# Substitutions in a minibinder against elongation factor 1-beta

The target is elongation factor 1-beta from the TACK group.

Target sequence: MPAKVVATVKVLPEGDEVNLNELKEELKRALPSGLEIYRIDDEPIAFGLVALKVHVVMPADFEGGTSSLEDAFSKVKGVGQVEVELVRQVSL

Starting binder sequence: MSERERRRLRREILRLFRRARRRAKNYDEDARKFQKELYKLIRRNIDDEDEAEEAAEHLARAFARNPKAFLRVLRAFMRRLERRRRRRLQ

This is the structural model for those sequences.
Amino acid sequence: MPAKVVATVKVLPEGDEVNLNELKEELKRALPSGLEIYRIDDEPIAFGLVALKVHVVMPADFEGGTSSLEDAFSKVKGVGQVEVELVRQVSL
Amino acid sequence: MSERERRRLRREILRLFRRARRRAKNYDEDARKFQKELYKLIRRNIDDEDEAEEAAEHLARAFARNPKAFLRVLRAFMRRLERRRRRRLQ
């Protein structure tokens, strides 16, 4: 079984008017094949703006690494900014 | 606050942000200086001291932690000010 990592990707909506539930569903649909969202956490930022911390399980040898994930999420409507915060190895 | 006043405030905040970005060598220290500058600027346009301090703190935190996201945080702030104006007219 190939080694796996968890990438925590911070997704900042374009503005506070973006519907977070719809954004979460669109991110799930945009997820590249072979990856799995473990959990999505809400992070209040300011003035009603809320970031999503998307925890993605991916093979350590995934083609393109986190860049492919960042690109996929960046194309989703309502996304303002995407940034990988942390990558860590999963112990099984 | 009028639309013209909001646009002027936005321009002044952006000017302070760009200046702070050019000078940044120690983000924590520079963030505190930026927060003080923001507070003075916002306070000229908002009479509530606590509200001005809160706004300055949030904007300075964006500068320090995620300056790429600063414009999104600023946009949300401007939208909050717009909504406050509509409520006051009632």

All structures and binding effects here are model predictions, and experiments might show something different.

## 1. R72I/R75K

In helix 4 of the starting binder, Arg72 rests against target Leu12 and Glu14, while Arg75 forms a salt bridge with target Glu17. The mutant is a far better predicted binder and becomes the reference, the design on which further substitutions are made.

Ile72 keeps the old contacts and adds target Leu49 and Gly80, and Lys75 preserves the bridge. Binder Arg65 gains a salt bridge to target Glu83, while binder Ala69 loses its backbone hydrogen bond to target Gln81. A branched hydrophobic side chain probably suits the leucines better than arginine does, though neither substitution is tested alone.

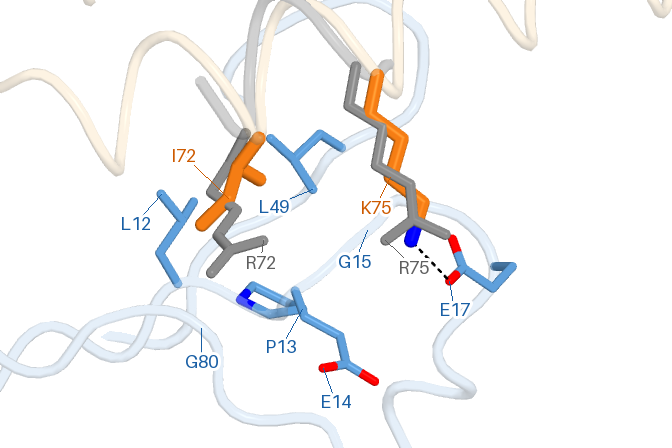
R72I/R75K, with old side chains in gray, new ones in orange, and target residues including Leu12, Glu17 and Leu49 in blue. Here and below, any dashes link polar atoms that lie close in one sampled model; the description keeps to bonds found in a majority of the models.

## 2. V73I/A76T/R79Q

Binder Val73 and Ala76 both touch target Phe47. Ala76 also meets target Asp16, and binder Arg79 pairs with target Asp16 and Glu17. By the score, this mutant is inferior to the reference.

Ile73 adds target Ile45 and Thr76 keeps alanine's partners, but Gln79 only grazes the two acids. Binder Arg65 also loses target Glu83, and binder Ile72 loses target Leu49. The lost charge pairing may outweigh the added packing.

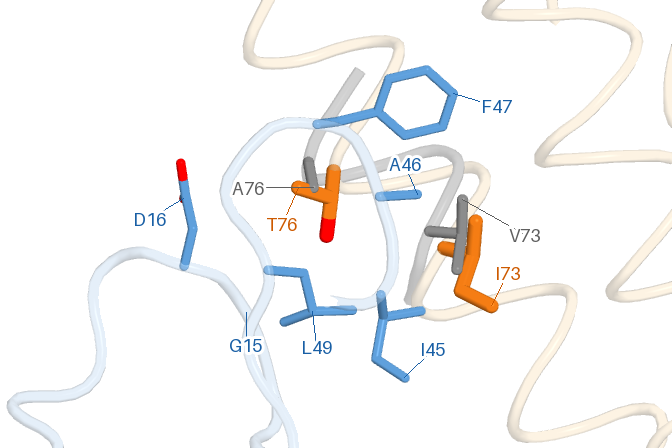
V73I/A76T beside target Asp16, Ile45 and Phe47.

## 3. K68L/V73Y/A76T

Binder Lys68 donates a hydrogen bond to the backbone of target Gly80, while binder Val73 and Ala76 lie against target Phe47. The result is a much poorer predicted binder.

It cannot be placed reliably on the target, so its contacts are unknown. Leucine's side chain cannot make that hydrogen bond, and the larger residues at 73 and 76 may crowd the target ring.

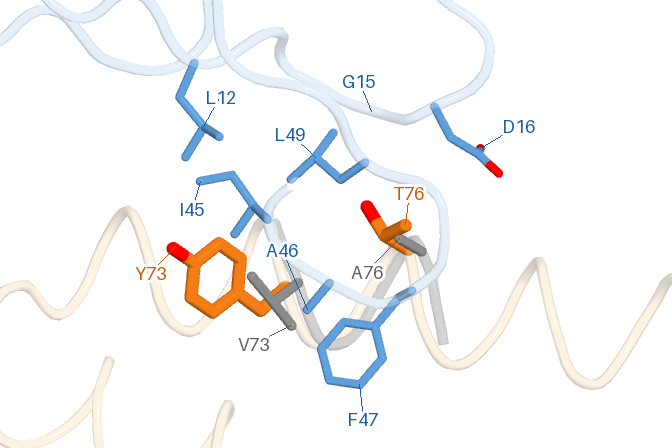
V73Y/A76T with target Asp16, Ile45, Phe47 and Leu49.

## 4. K68N/F77E/R80L

Here binder Lys68, the partner of target Gly80, changes along with Phe77 and Arg80, which both lean on target Phe47. The mutant is far inferior by the score.

No dependable binding arrangement emerges. Putting a carboxylate where an aromatic ring meets Phe47 is a plausible cause, although the other substitutions may contribute.

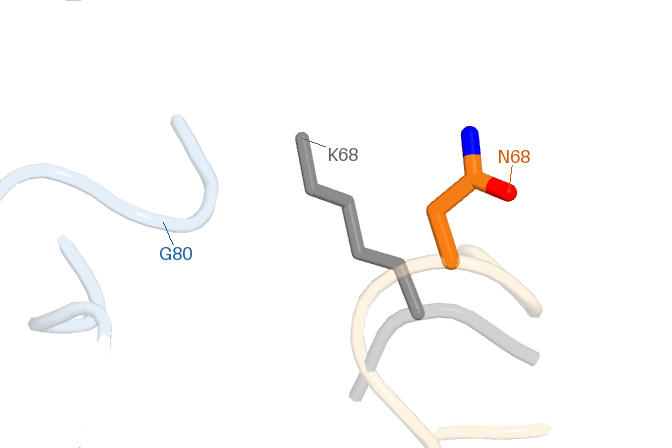
K68N next to target Gly80.

## 5. R65F/I72V

Arg65, in binder helix 3, forms salt bridges with target Glu83 and Glu85 despite lying near the positive target Lys10. Binder Ile72 touches target Leu12, Glu14, Leu49 and Gly80. Replacing both gives a far poorer predicted binder.

Phe65 lies against Glu83 but cannot pair with its charge, and the shorter Val72 no longer reaches Gly80. Either loss could matter.

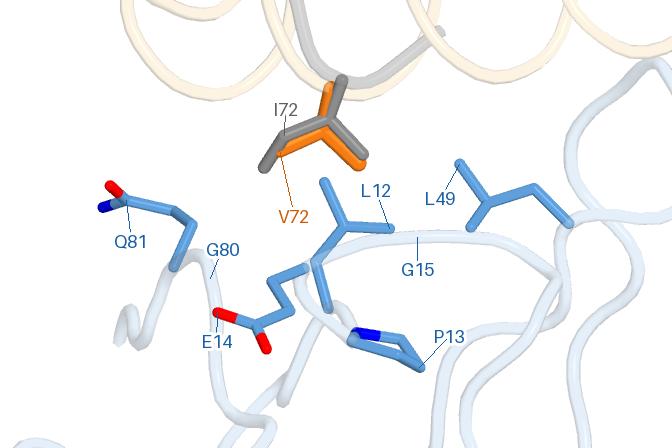
I72V among target Leu12, Glu14, Leu49 and Gly80.

## 6. K68R/F77Y

In the reference, Lys68 bonds to the target backbone at Gly80, and Phe77 contacts target Phe47. The mutant is about equal by the score, so the reference stays.

Arg68 retains the hydrogen bond and adds contact with target Gln81, while Tyr77 still meets Phe47. Both substitutions conserve the relevant chemistry, which likely explains the tolerance.

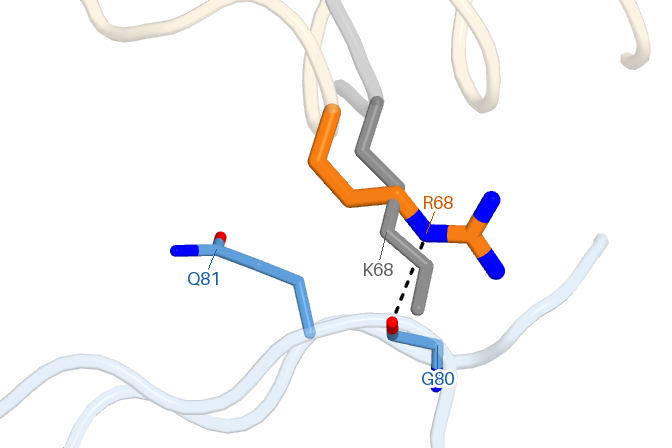
K68R beside target Gly80 and Gln81.

## 7. A69V/A76G/R80I

Binder Ala69 only brushes target Leu12 and Gln81. Further along helix 4, Ala76 sits against target Asp16 and Phe47, and Arg80 also touches that ring. This combination is a poorer predicted binder.

Val69 now packs against Leu12 and Gln81, and Ile80 keeps Phe47, but Gly76 loses Asp16 and scarcely reaches the ring. Glycine removes a methyl group and tends to destabilize helices, making it the likeliest liability.

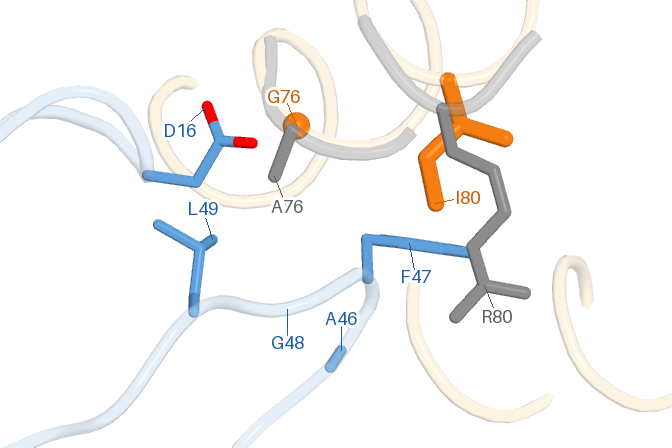
A76G/R80I near target Asp16, Ala46 and Phe47.

## 8. A55K/R65N/N66F

In binder helix 3, Ala55 touches target Phe47 and Arg65 pairs with target Glu83 and Glu85. Asn66, in the following loop, has marginal contact with target Gln81. The score marks this mutant as inferior.

Lys55 still meets Phe47 and Phe66 lies against target Lys10, but Asn65 has no lasting partner. Target Phe47 gains contact with binder Leu59 and loses binder Ala76. The missing salt bridges or this altered seating could be responsible.

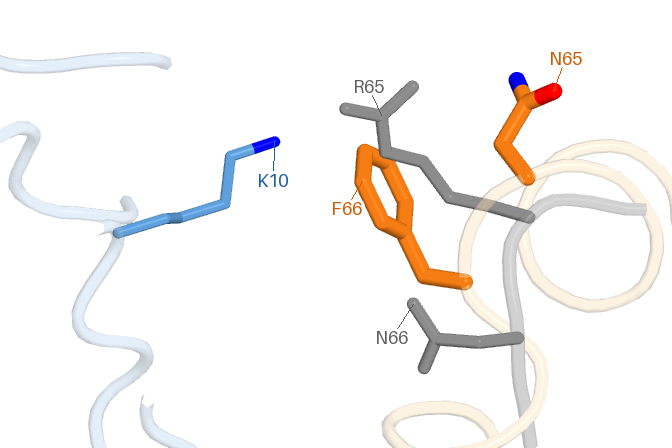
R65N/N66F near target Lys10, with the old binder superimposed on the new pose.

## 9. E54R/F77Y

Glu54, in binder helix 3, makes no persistent contact with the target, whereas binder Phe77 touches target Phe47. Predicted binding is essentially unchanged, and neither substitution is kept.

Arg54 also finds no steady partner, and Tyr77 maintains the ring contact. Tyrosine again looks interchangeable with phenylalanine here.

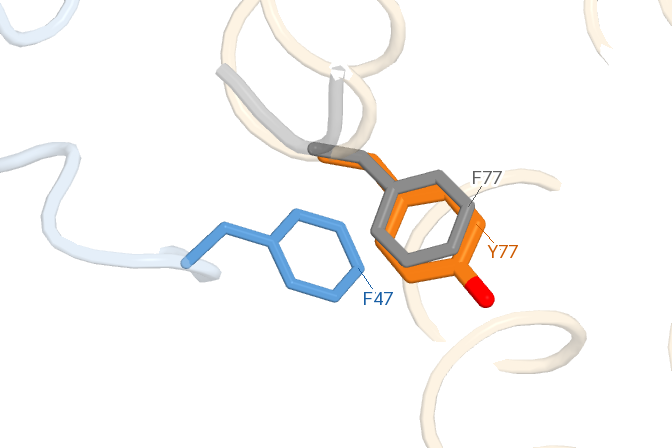
F77Y beside target Phe47.

## 10. R6V/R23G/K68R

Binder Arg6 in helix 1 and Arg23 in a loop have no stable target contacts, while binder Lys68 bonds to target Gly80. By the score, the mutant is level with the reference, which is retained.

Val6 and Gly23 remain uninvolved, and Arg68 keeps the backbone hydrogen bond. The interface apparently changes too little to matter.

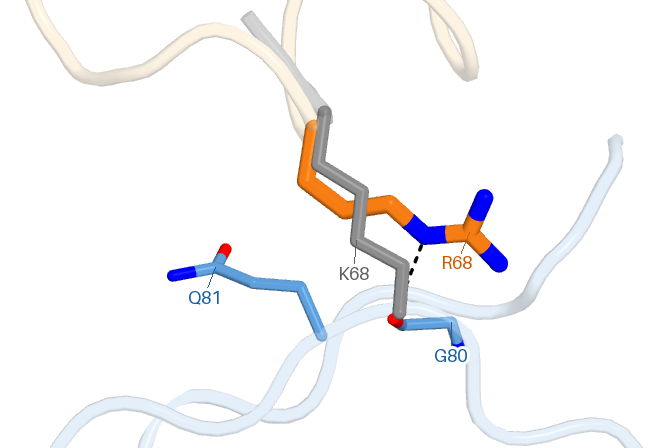
K68R with target Gly80 and Gln81.

## 11. R65N/A76H

Binder Arg65 bridges to target Glu83 and Glu85, and binder Ala76 fits against target Asp16 and Phe47. The mutant is a much poorer predicted binder.

Its position on the target is uncertain. Asparagine removes the charge those bridges need, and histidine may be too large for the space alanine occupies.

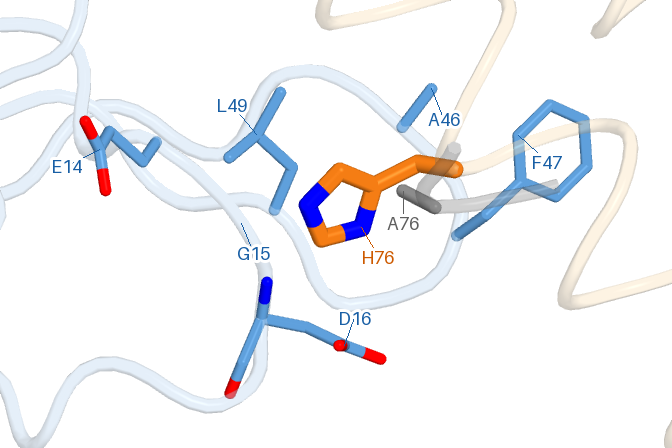
A76H amid target Gly15, Asp16, Phe47 and Leu49.

## 12. I72M/A76V

Binder Ile72 covers the patch around target Leu12 and Leu49, and one helical turn away Ala76 meets target Asp16 and Phe47. This pair of substitutions is far inferior by the score.

There is no trustworthy docked structure to inspect. Both replacements are hydrophobic, so shape may be the issue: methionine is longer and more flexible than isoleucine, and valine is bulkier than alanine.

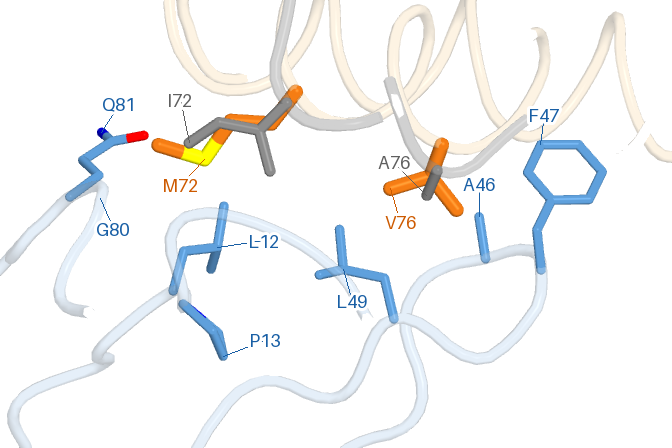
I72M/A76V with target Leu12, Phe47, Leu49 and Gly80.

## 13. N66D/I72R/K75R

Binder Asn66 skims target Gln81. Binder Ile72, on the target's leucine patch, and Lys75, paired with target Glu17, both revert to arginine. The outcome is a far poorer predicted binder.

Arg72 hydrogen bonds to the backbone of target Gly80 but loses target Leu49, while Arg75 keeps its bridge. Asp66 bonds to Gln81 but sits near the similarly charged target Glu83, which loses its bridge to binder Arg65. This fits a preference for isoleucine at 72, although repulsion from Asp66 may share the blame.

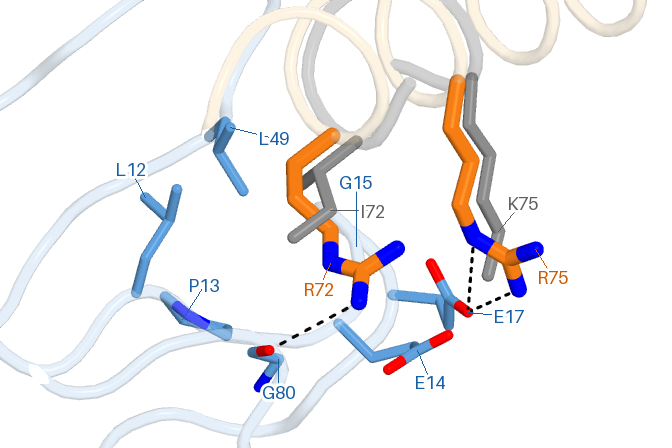
I72R/K75R near target Leu12, Glu17, Leu49 and Gly80.

## 14. A69V/F77Y/R80M

Binder Ala69 hardly reaches target Leu12 and Gln81, while binder Phe77 and Arg80 both contact target Phe47. The mutant is superior by the score and becomes the reference, adding these substitutions to R72I/R75K.

Val69 makes fuller contact with Leu12 and Gln81, and Tyr77 and Met80 both lie against Phe47. Since F77Y appears neutral in mutants 6 and 9, the gain probably comes from valine's extra packing, methionine's nonpolar fit to the ring, or both. Any benefit of Val69 is evidently outweighed in mutant 7.

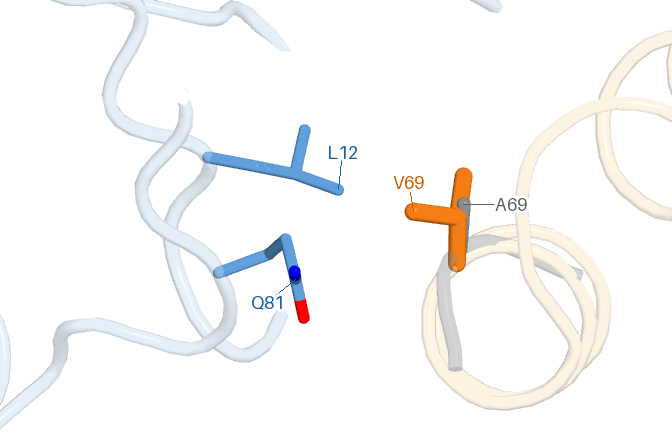
A69V beside target Leu12 and Gln81.

## 15. I72T/K75L/Y77Q

In the new reference, Ile72 sits on the target's leucine patch, Lys75 pairs with target Glu17, and Tyr77 touches target Phe47. Changing them together yields a much poorer predicted binder.

The model finds no convincing placement. Two packing residues become smaller and more polar while a salt-bridging charge disappears, and any of these changes could hurt.

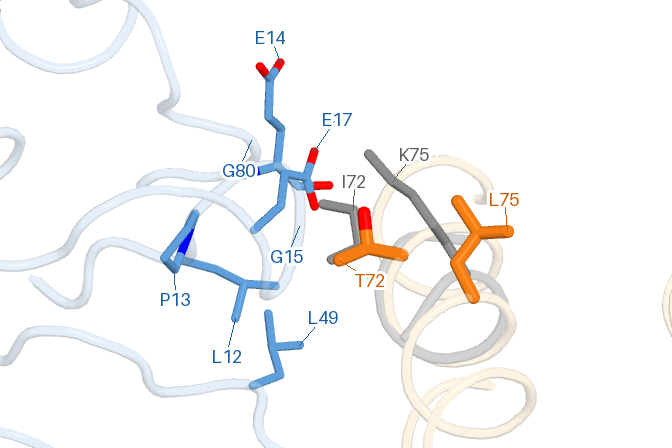
I72T/K75L overlaid on the earlier design's pose, near target Leu12, Glu17 and Leu49.

## 16. V73D/Y77K

Binder Val73 and Tyr77 press against target Phe47 from successive helical turns. By the score, the mutant is far inferior.

Its binding geometry is unresolved. As with F77E in mutant 4, the likely problem is the cost of burying charge at these positions beside a hydrophobic ring.

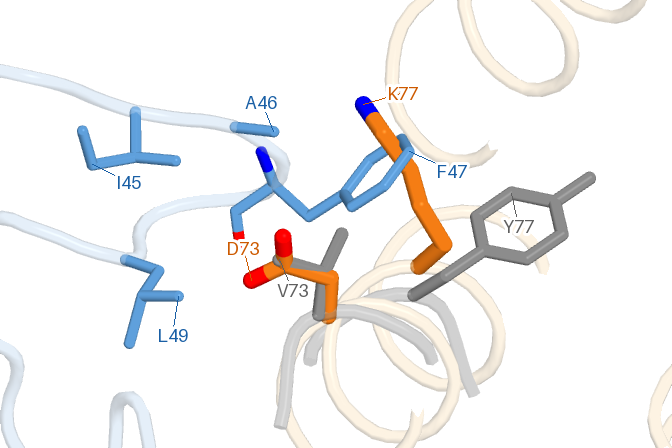
V73D/Y77K overlaid on the earlier design's pose, with target Ile45, Ala46, Phe47 and Leu49.

## 17. A55G/H58M/V69I

From binder helix 3, Ala55 touches target Phe47 and His58 touches target Ala46 and Phe47. Binder Val69 meets target Leu12 and Gln81. This mutant is a poorer predicted binder than the reference.

Met58 and Ile69 keep the same partners, but Gly55 nearly loses Phe47, which now contacts binder Glu54. Glycine may again cost packing and helix stability, though its effect is not isolated.

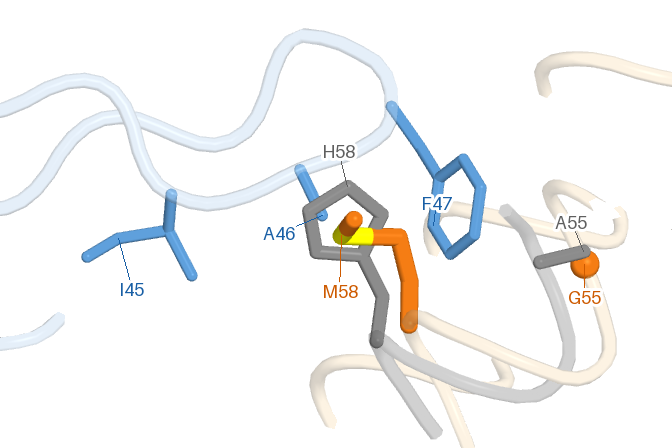
A55G/H58M beside target Ile45, Ala46 and Phe47.

## What the target wants from a binder

The best design overall is mutant 14, which carries A69V/R72I/R75K/F77Y/R80M and is a far better predicted binder than the start.

Final binder sequence: MSERERRRLRREILRLFRRARRRAKNYDEDARKFQKELYKLIRRNIDDEDEAEEAAEHLARAFARNPKVFLIVLKAYMRMLERRRRRRLQ

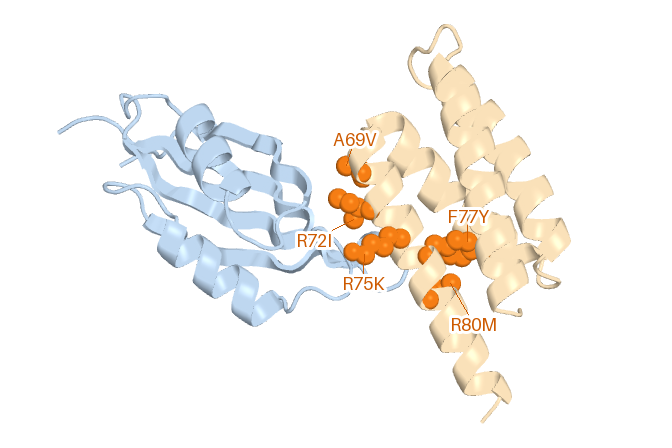
The final complex, with the target in pale blue, the binder in pale orange, and side chains that differ from the start as orange spheres.

The predictions favor a close, largely nonpolar enclosure for target Phe47, built from binder Ala55, His58, Val73, Ala76, Tyr77 and Met80. Position 77 accepts phenylalanine or tyrosine, whereas every mutant that replaces Ala76 fares worse. Next to this, branched hydrophobic residues suit target Leu12, with binder Val69 and Ile72 both touching it and Ile72 extending to target Leu49.

Around that core, the predictions favor positive side chains. Binder Lys75, Arg79 and Arg83 engage the target's Asp16 and Glu17 loop, and lysine or arginine at binder position 68 bonds to the backbone of target Gly80. Mutants replacing binder Arg65 also fare worse, but its salt bridges are absent from the final model, so its role is less clear.

The changes to avoid in the binder appear to be charge at 73 or 77, glycine at 55 or 76, extra bulk at 76, replacing Ile72, and removing the charges that face the acidic loop. Every mutant combines substitutions, so these preferences for individual positions remain inferences.